The nanobody covered a patch of bacterial small ribosomal subunit protein bS16 made up of a charged loop, the short strand after it, two helices and the C-terminal tail. All structures, and all gains, losses and neutral effects described here, were computational estimates rather than measurements.

Target sequence: MIKIRLSRHGMKKKPFYQIIIANVRSSRNGKFIERVGFFNPFAKKNEEKIRISTKRIQYWLEKGAKKTNRIKNLLIQFKKISSNNIKI

Starting nanobody: QVQLQESGGGLVQAGGSLRLSCAASEHLSSFDALGWFRQAPGKEREFVAAIYVVFDSTYYADSVKGRFTISRDNAKRTQYLQMSSLKPEDTAVYYCAAADYISIQFGERHFDYWGQGTQVTVSS

Predicted structure:
Amino acid sequence: MIKIRLSRHGMKKKPFYQIIIANVRSSRNGKFIERVGFFNPFAKKNEEKIRISTKRIQYWLEKGAKKTNRIKNLLIQFKKISSNNIKI
Amino acid sequence: QVQLQESGGGLVQAGGSLRLSCAASEHLSSFDALGWFRQAPGKEREFVAAIYVVFDSTYYADSVKGRFTISRDNAKRTQYLQMSSLKPEDTAVYYCAAADYISIQFGERHFDYWGQGTQVTVSS
Repeated sequence: MIKIRLSRHGMKKKPFYQIIIANVRSSRNGKFIERVGFFNPFAKKNEEKIRISTKRIQYWLEKGAKKTNRIKNLLIQFKKISSNNIKI
Repeated sequence: QVQLQESGGGLVQAGGSLRLSCAASEHLSSFDALGWFRQAPGKEREFVAAIYVVFDSTYYADSVKGRFTISRDNAKRTQYLQMSSLKPEDTAVYYCAAADYISIQFGERHFDYWGQGTQVTVSS
């Protein structure tokens, strides 16, 4: 089974997440098929907070990949903040 | 080699309407985001509207919300900006843009490809 998931990096209490495509049966820690973005909840004013290759995510979903609950929630929040109230 | 080409600019009276077109050298589904920006004389280039392609969702600057509509025609490899209820402050060079990712930020730095611009002038 292939999953789209967050991969935690950074420091304790200051996480940075990569958005990755990974085989759930892989026994090797940190191994993944493709990185398709990042999410930095602690991004500074001059840093990019989120970047998503949505075309790559769509490709993997069409190949049967499943989103984790954390990915589902991230995408929902992303849609809310970008709807009719775009902030920079 | 991505090329974007705007057309449809011109002179229009206040309260009028105008539709801008932007032809792309590639299928629009090859981009993650499509957009329009504008730049008035002496001002910085500002965001107008965007489409997130995979979500098929649209976004607008507050100054144009309710008056402008971004859309696309994938078969024609063309995105559009339908402008209605035009005001003199909408006078600017309008640029189409595209990107290979999406972000919650719609700044000039978040788009990868740009057209040459088309002039829109709104007279009172």

Numbering runs sequentially along each chain, without an antibody scheme. Each mutant was compared with the parent sequence, the best design at that point, which remained in place unless a mutant improved on it.

S30Y/F106Y was predicted to render the binder far less potent. S30 in CDR1 had only grazed target K55, and F106 in CDR3 had no consistent partner. With both tyrosines present, the binder could not be placed reliably, a loss that those sparse contacts did not explain.

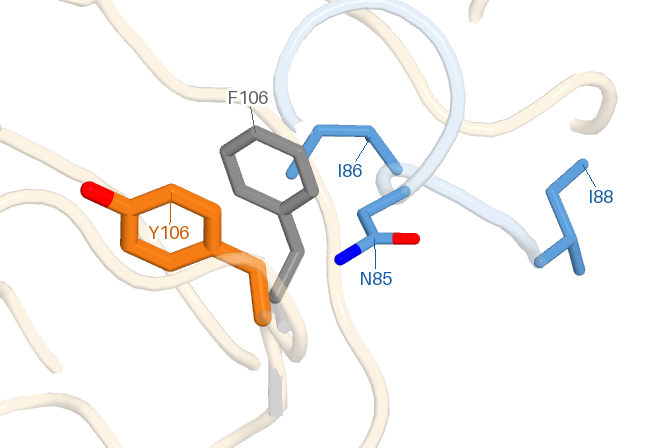
F106Y near target N85, I86 and I88, with the old side chain gray, the new one orange and target residues blue. Throughout, dashed lines are the polar contacts of just the one model drawn; the description keeps to bonds found in a majority of the models.

V54E/F55D seemed highly unfavorable to modelled binding. In CDR2, V54 had rested against target T54 and K55, and F55 against target F78 and K79. No dependable complex emerged, suggesting that nearby lysines could not compensate for replacing both nonpolar side chains with acids.

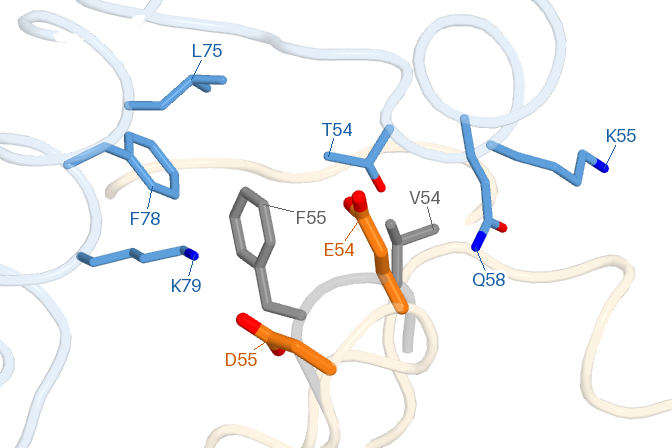
V54E/F55D laid onto the parent's pose, near target T54, K55, F78 and K79.

The computed interaction suffered greatly with D100S/I104V. Binder D100 had brushed target S53, while I104 had nestled against the hydrophobic target residues I50, F78 and I81. The mutant lacked a convincing binding mode, and the effects of removing a charge and shortening a side chain could not be separated.

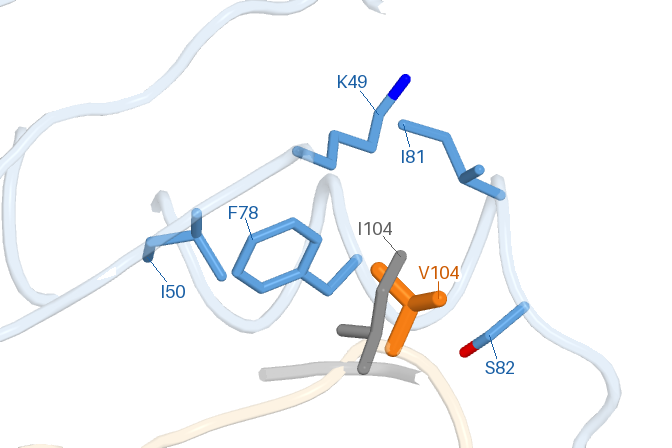
I104V near target I50, F78 and I81.

Y52A/H110Y sharply weakened predicted binding. Binder Y52 had leaned on target F78, and binder H110 on target E48. The mutant's placement was uncertain; losing an aromatic partner for F78 was a plausible cause, although Y52A was never tried alone.

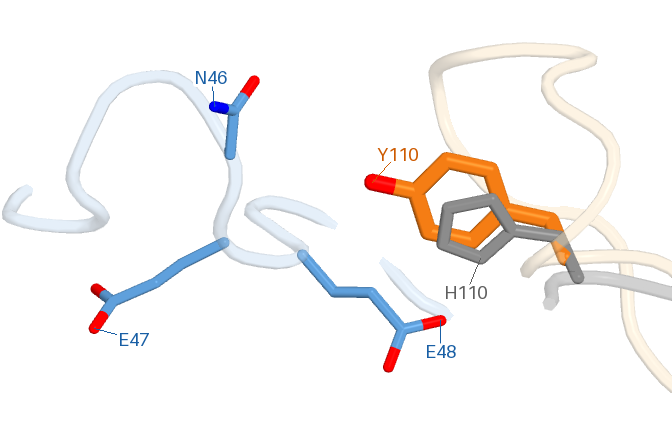
H110Y near target N46, E47 and E48.

As for F106L, it was expected to bind worse. Leucine kept this CDR3 position hydrophobic but removed the ring, and no reliable complex resulted. Since F106 had no stable target contact in the parent sequence, its ring may have supported the loop's shape.

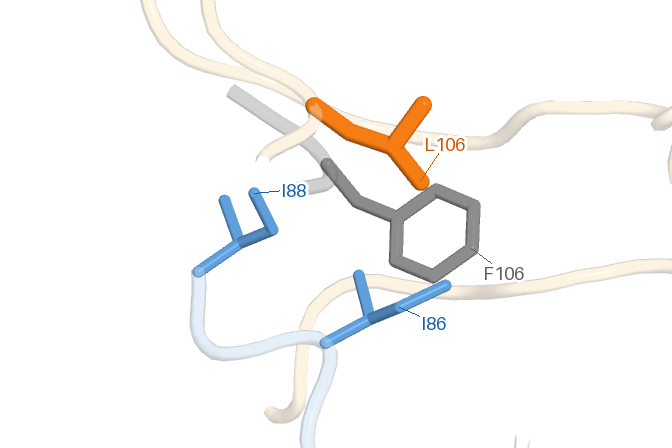
F106L near target I86 and I88.

Y101T/F106N rendered the binder much less potent in the predictions. Binder Y101 had lain against target R51, a pairing that suits an aromatic ring and a flat, positive group, whereas F106 had no regular partner. With smaller polar residues replacing both rings, the bound arrangement was unresolved.

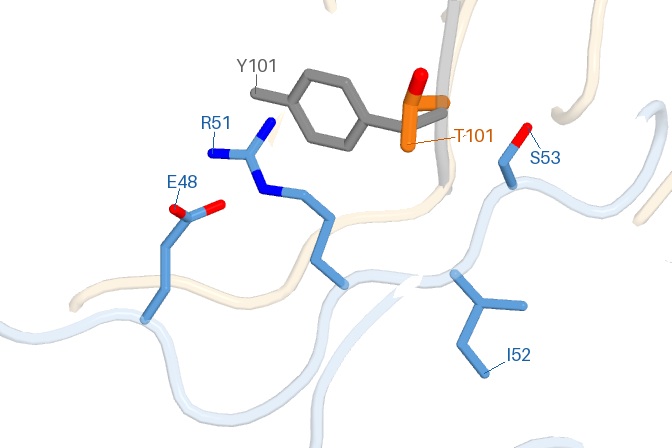
Y101T near target E48, R51 and S53.

I104N appeared highly favorable to computed binding and was carried into the parent sequence. Asparagine gave up isoleucine's packing against target I50, F78 and I81. Instead, it lay against target K49, hydrogen-bonded to the backbone of K49 and I50, and paired its own backbone with that of I50.

Nearby, binder S103 traded its bond to the target I50 backbone for contact with target E48, and binder Q105 gained a bond to the target E47 backbone. A strand edge offers unpaired backbone groups, and satisfying them probably outweighed the lost hydrophobic contact.

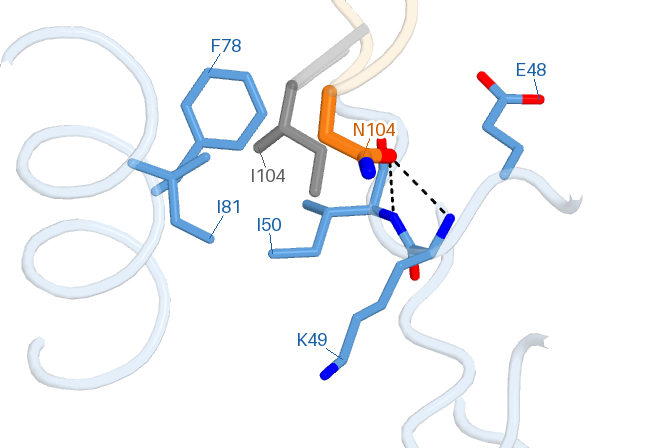
I104N near target K49, I50, F78 and I81.

The modelled interaction suffered badly when Y52F/I102F was added to this new parent. Binder I102 had paired backbones with target I52 and fitted among target I52, T54 and F78, with binder Y52 also touching F78. The mutant had no trustworthy placement. A ring may have crowded position 102, though the lost hydroxyl at 52 could also have mattered.

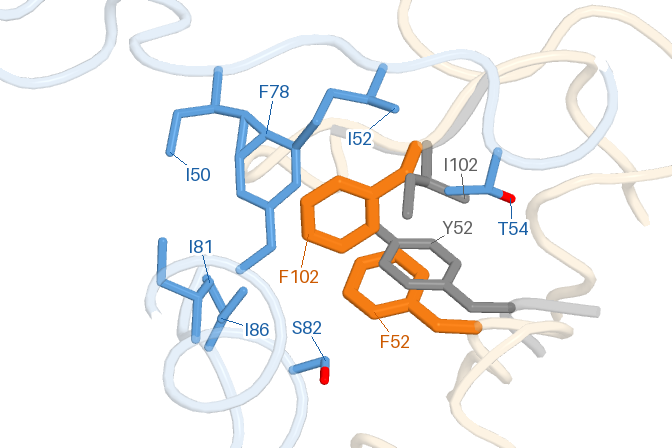
Y52F/I102F near target I52, T54 and F78.

Y59W left predicted binding essentially unchanged and was not kept. The CDR2 tyrosine had touched target S82 and I86; tryptophan retained S82 and exchanged I86 for S83. The larger ring apparently shifted the contact without improving it.

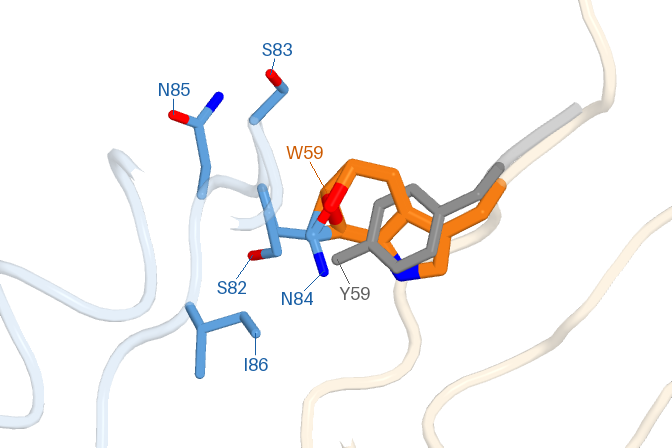
Y59W near target S82, S83 and I86.

In the case of D32S/Y101A, expected binding was far worse. D32 in CDR1 had sat against target S53, T54 and K55, hydrogen-bonding to the T54 side chain and the backbone of T54 and K55, as suits an acid at the start of a helix. Serine kept only a bond to T54, and binder S29 lost its backbone bond to K55. Binder A101 touched target R51 and S53 but lacked the hydrogen bond that tyrosine had made to R51 in this parent. Either change could have been costly.

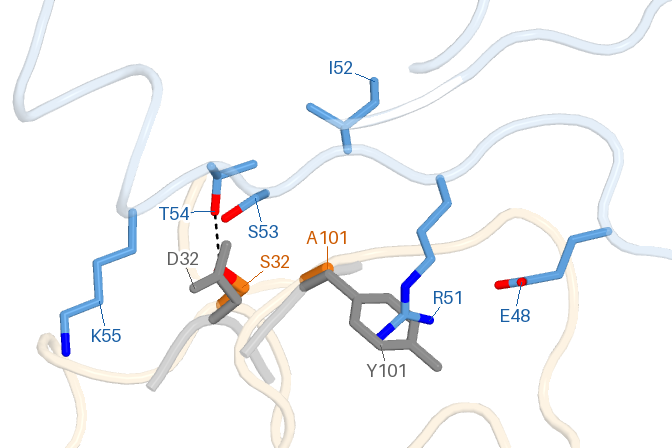
D32S/Y101A near target R51, S53, T54 and K55.

V54S/Q105G was computed to make the binder far less potent. Serine preserved valine's contact with target T54 and added a hydrogen bond, while binder S103 regained its bond to the target I50 backbone. Glycine, however, lost glutamine's bonds to the backbone of target K45 and E47 and merely skimmed target K87. Releasing that loop and loosening CDR3 was a likely cause, though neither change was isolated.

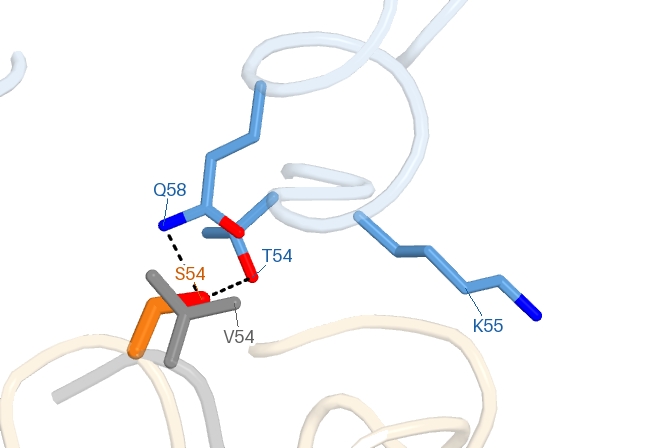
V54S near target T54, K55 and Q58.

S29A seemed inconsequential for predicted binding and was not retained. The backbone of binder S29 had hydrogen-bonded to target K55, whereas alanine made no lasting contact, so that bond probably contributed little.

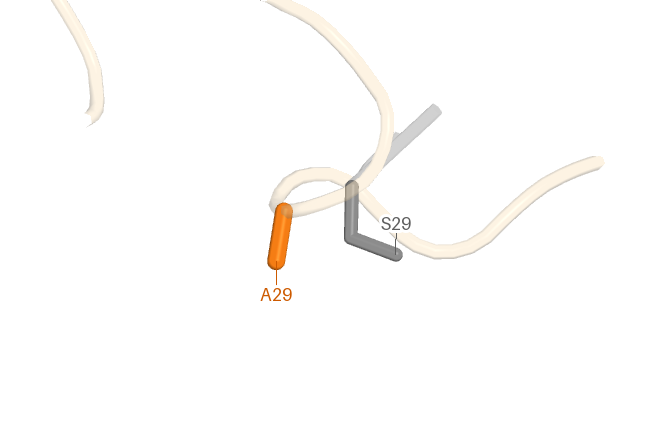
S29A, with no target residue close enough to be drawn.

The computed interaction suffered severely with D32G. Glycine removed the carboxylate that had engaged target T54 and K55, and the binder no longer docked convincingly. This single change pointed to D32 as an anchor, although added flexibility in CDR1 may have contributed.

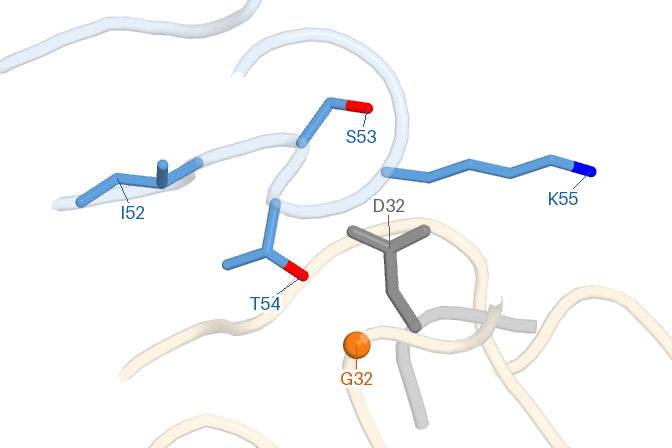
D32G near target S53, T54 and K55.

N104T/Q105R strengthened modelled binding, and both changes entered the parent sequence. Threonine kept asparagine's hydrogen bonds to the backbone of target K49 and I50, recovered packing against target I50, F78 and I81, and bonded through its own backbone to target N85. Its hydroxyl and methyl groups seemed suited to a strand edge beside a hydrophobic patch.

Arginine kept glutamine's bond to the target K45 backbone, lost the one to E47, and lay along target N46, E47 and E48, where a positive charge would complement the acids. Binder V54 also gained contact with target Q58. Neither change could be credited alone.

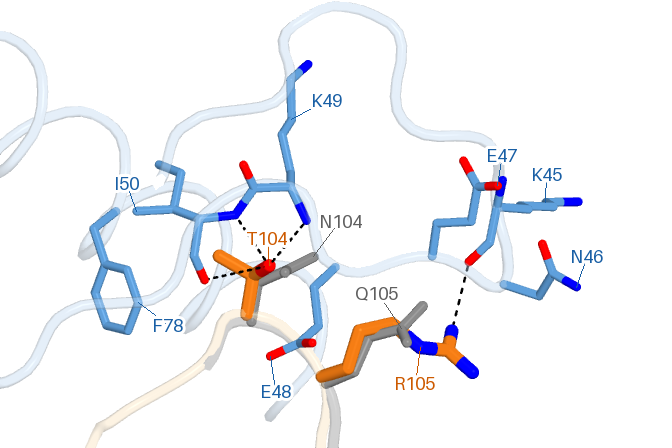
N104T/Q105R near target K45, E47, E48, K49, I50 and F78.

With F55D, the binder was expected to hold the target far more weakly. Phenylalanine had pressed against target F78 and K79, but aspartate found no stable partner, and binder V54 lost target Q58. This helix face apparently favored a nonpolar ring over an acid, despite its lysine.

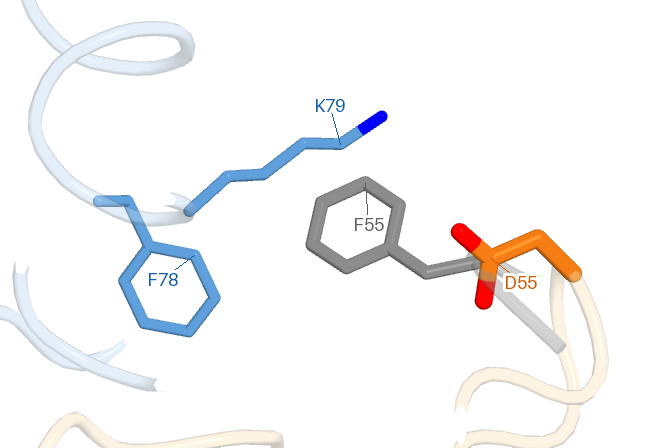
F55D near target F78 and K79.

S103A rendered the modelled binder much less potent. Serine had touched and hydrogen-bonded to target E48, and with alanine the complex was poorly defined. Only a hydroxyl was removed, suggesting that it helped hold CDR3 against the target.

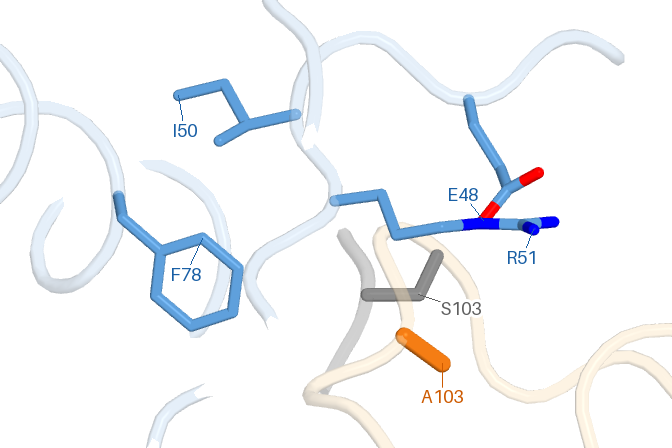
S103A laid onto the parent's pose, near target E48, I50 and R51.

V54D appeared to matter little for computed binding and was not adopted. Valine had touched target T54, K55 and Q58. Aspartate lost Q58 but added hydrogen bonds to T54 and the K55 backbone, plus a salt bridge to K55. The cost of stripping water from the acid may have offset these bonds. This tolerance suggested that F55D had driven the earlier V54E/F55D loss, though glutamate was never tried alone.

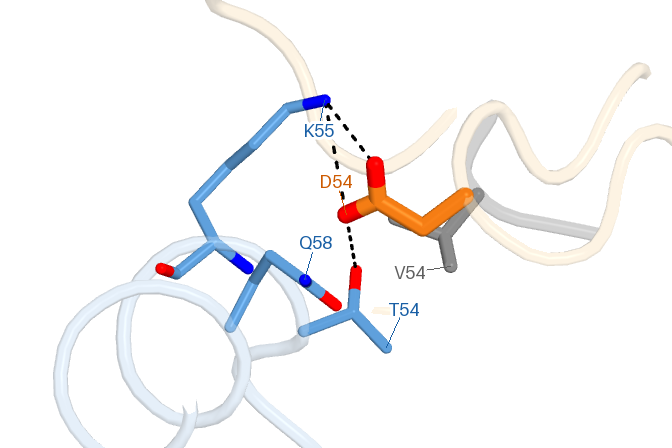
V54D near target T54, K55 and Q58.

The predicted interaction was largely unaffected by V54D/H110Y, so the parent sequence stayed. Aspartate again lacked valine's contact with target Q58, bonded to target T54 and formed a salt bridge with target K55. Tyrosine rested on target E48 as histidine had, which made Y52A the likelier cause of the earlier Y52A/H110Y loss, albeit in a different parent.

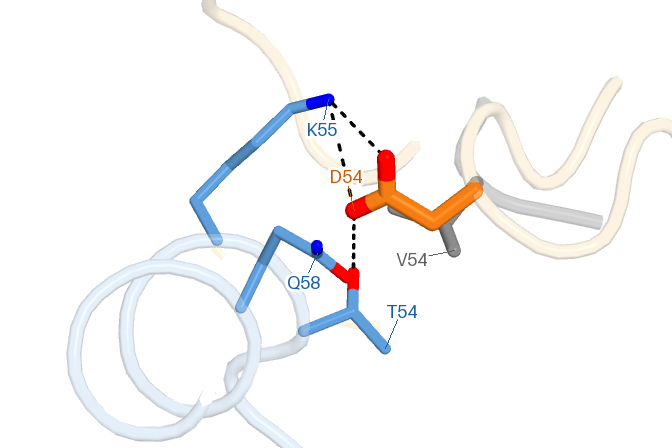
V54D in the double mutant, near target T54, K55 and Q58.

The best design carried I104T/Q105R relative to the start. It had far better predicted binding and a confidently modelled interface, in which binder F106 also touched target I86 and framework K65 engaged target K87.

Final sequence: QVQLQESGGGLVQAGGSLRLSCAASEHLSSFDALGWFRQAPGKEREFVAAIYVVFDSTYYADSVKGRFTISRDNAKRTQYLQMSSLKPEDTAVYYCAAADYISTRFGERHFDYWGQGTQVTVSS

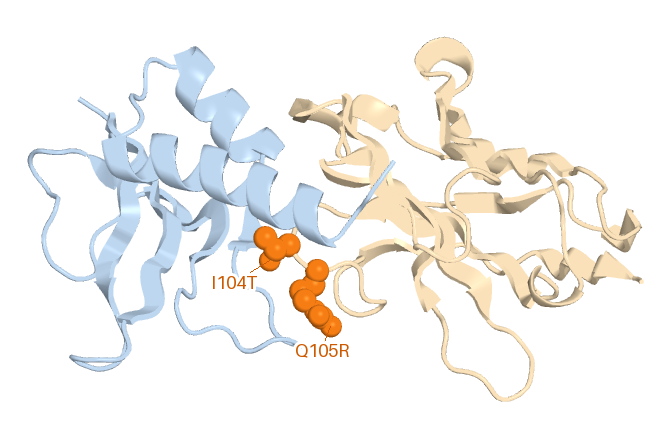
The final complex, with the target pale blue, the binder pale orange and side chains that differ from the start as orange spheres.

Overall, the predictions favored a CDR3 that paired backbones with target I50 and I52. Binder position 104 did best with a compact polar side chain that bonded to the strand edge, particularly threonine accompanied by R105 along the target's charged loop. The favored arrangement also kept the binder's D32 carboxylate at the helix start, its S103 hydroxyl at target E48, its Y101 ring at target R51, and the nonpolar surfaces of its Y52, F55 and I102 around target F78. Single changes supported the roles of D32, F55 and S103, while the evidence for Y52, Y101 and I102 came only from double mutants.

Binder positions 29, 54, 59 and 110 each tolerated a replacement without predicted gain. The predictions argued against trimming D32 or S103, putting an acid in place of F55, or replacing F106 merely because it seemed to make little contact.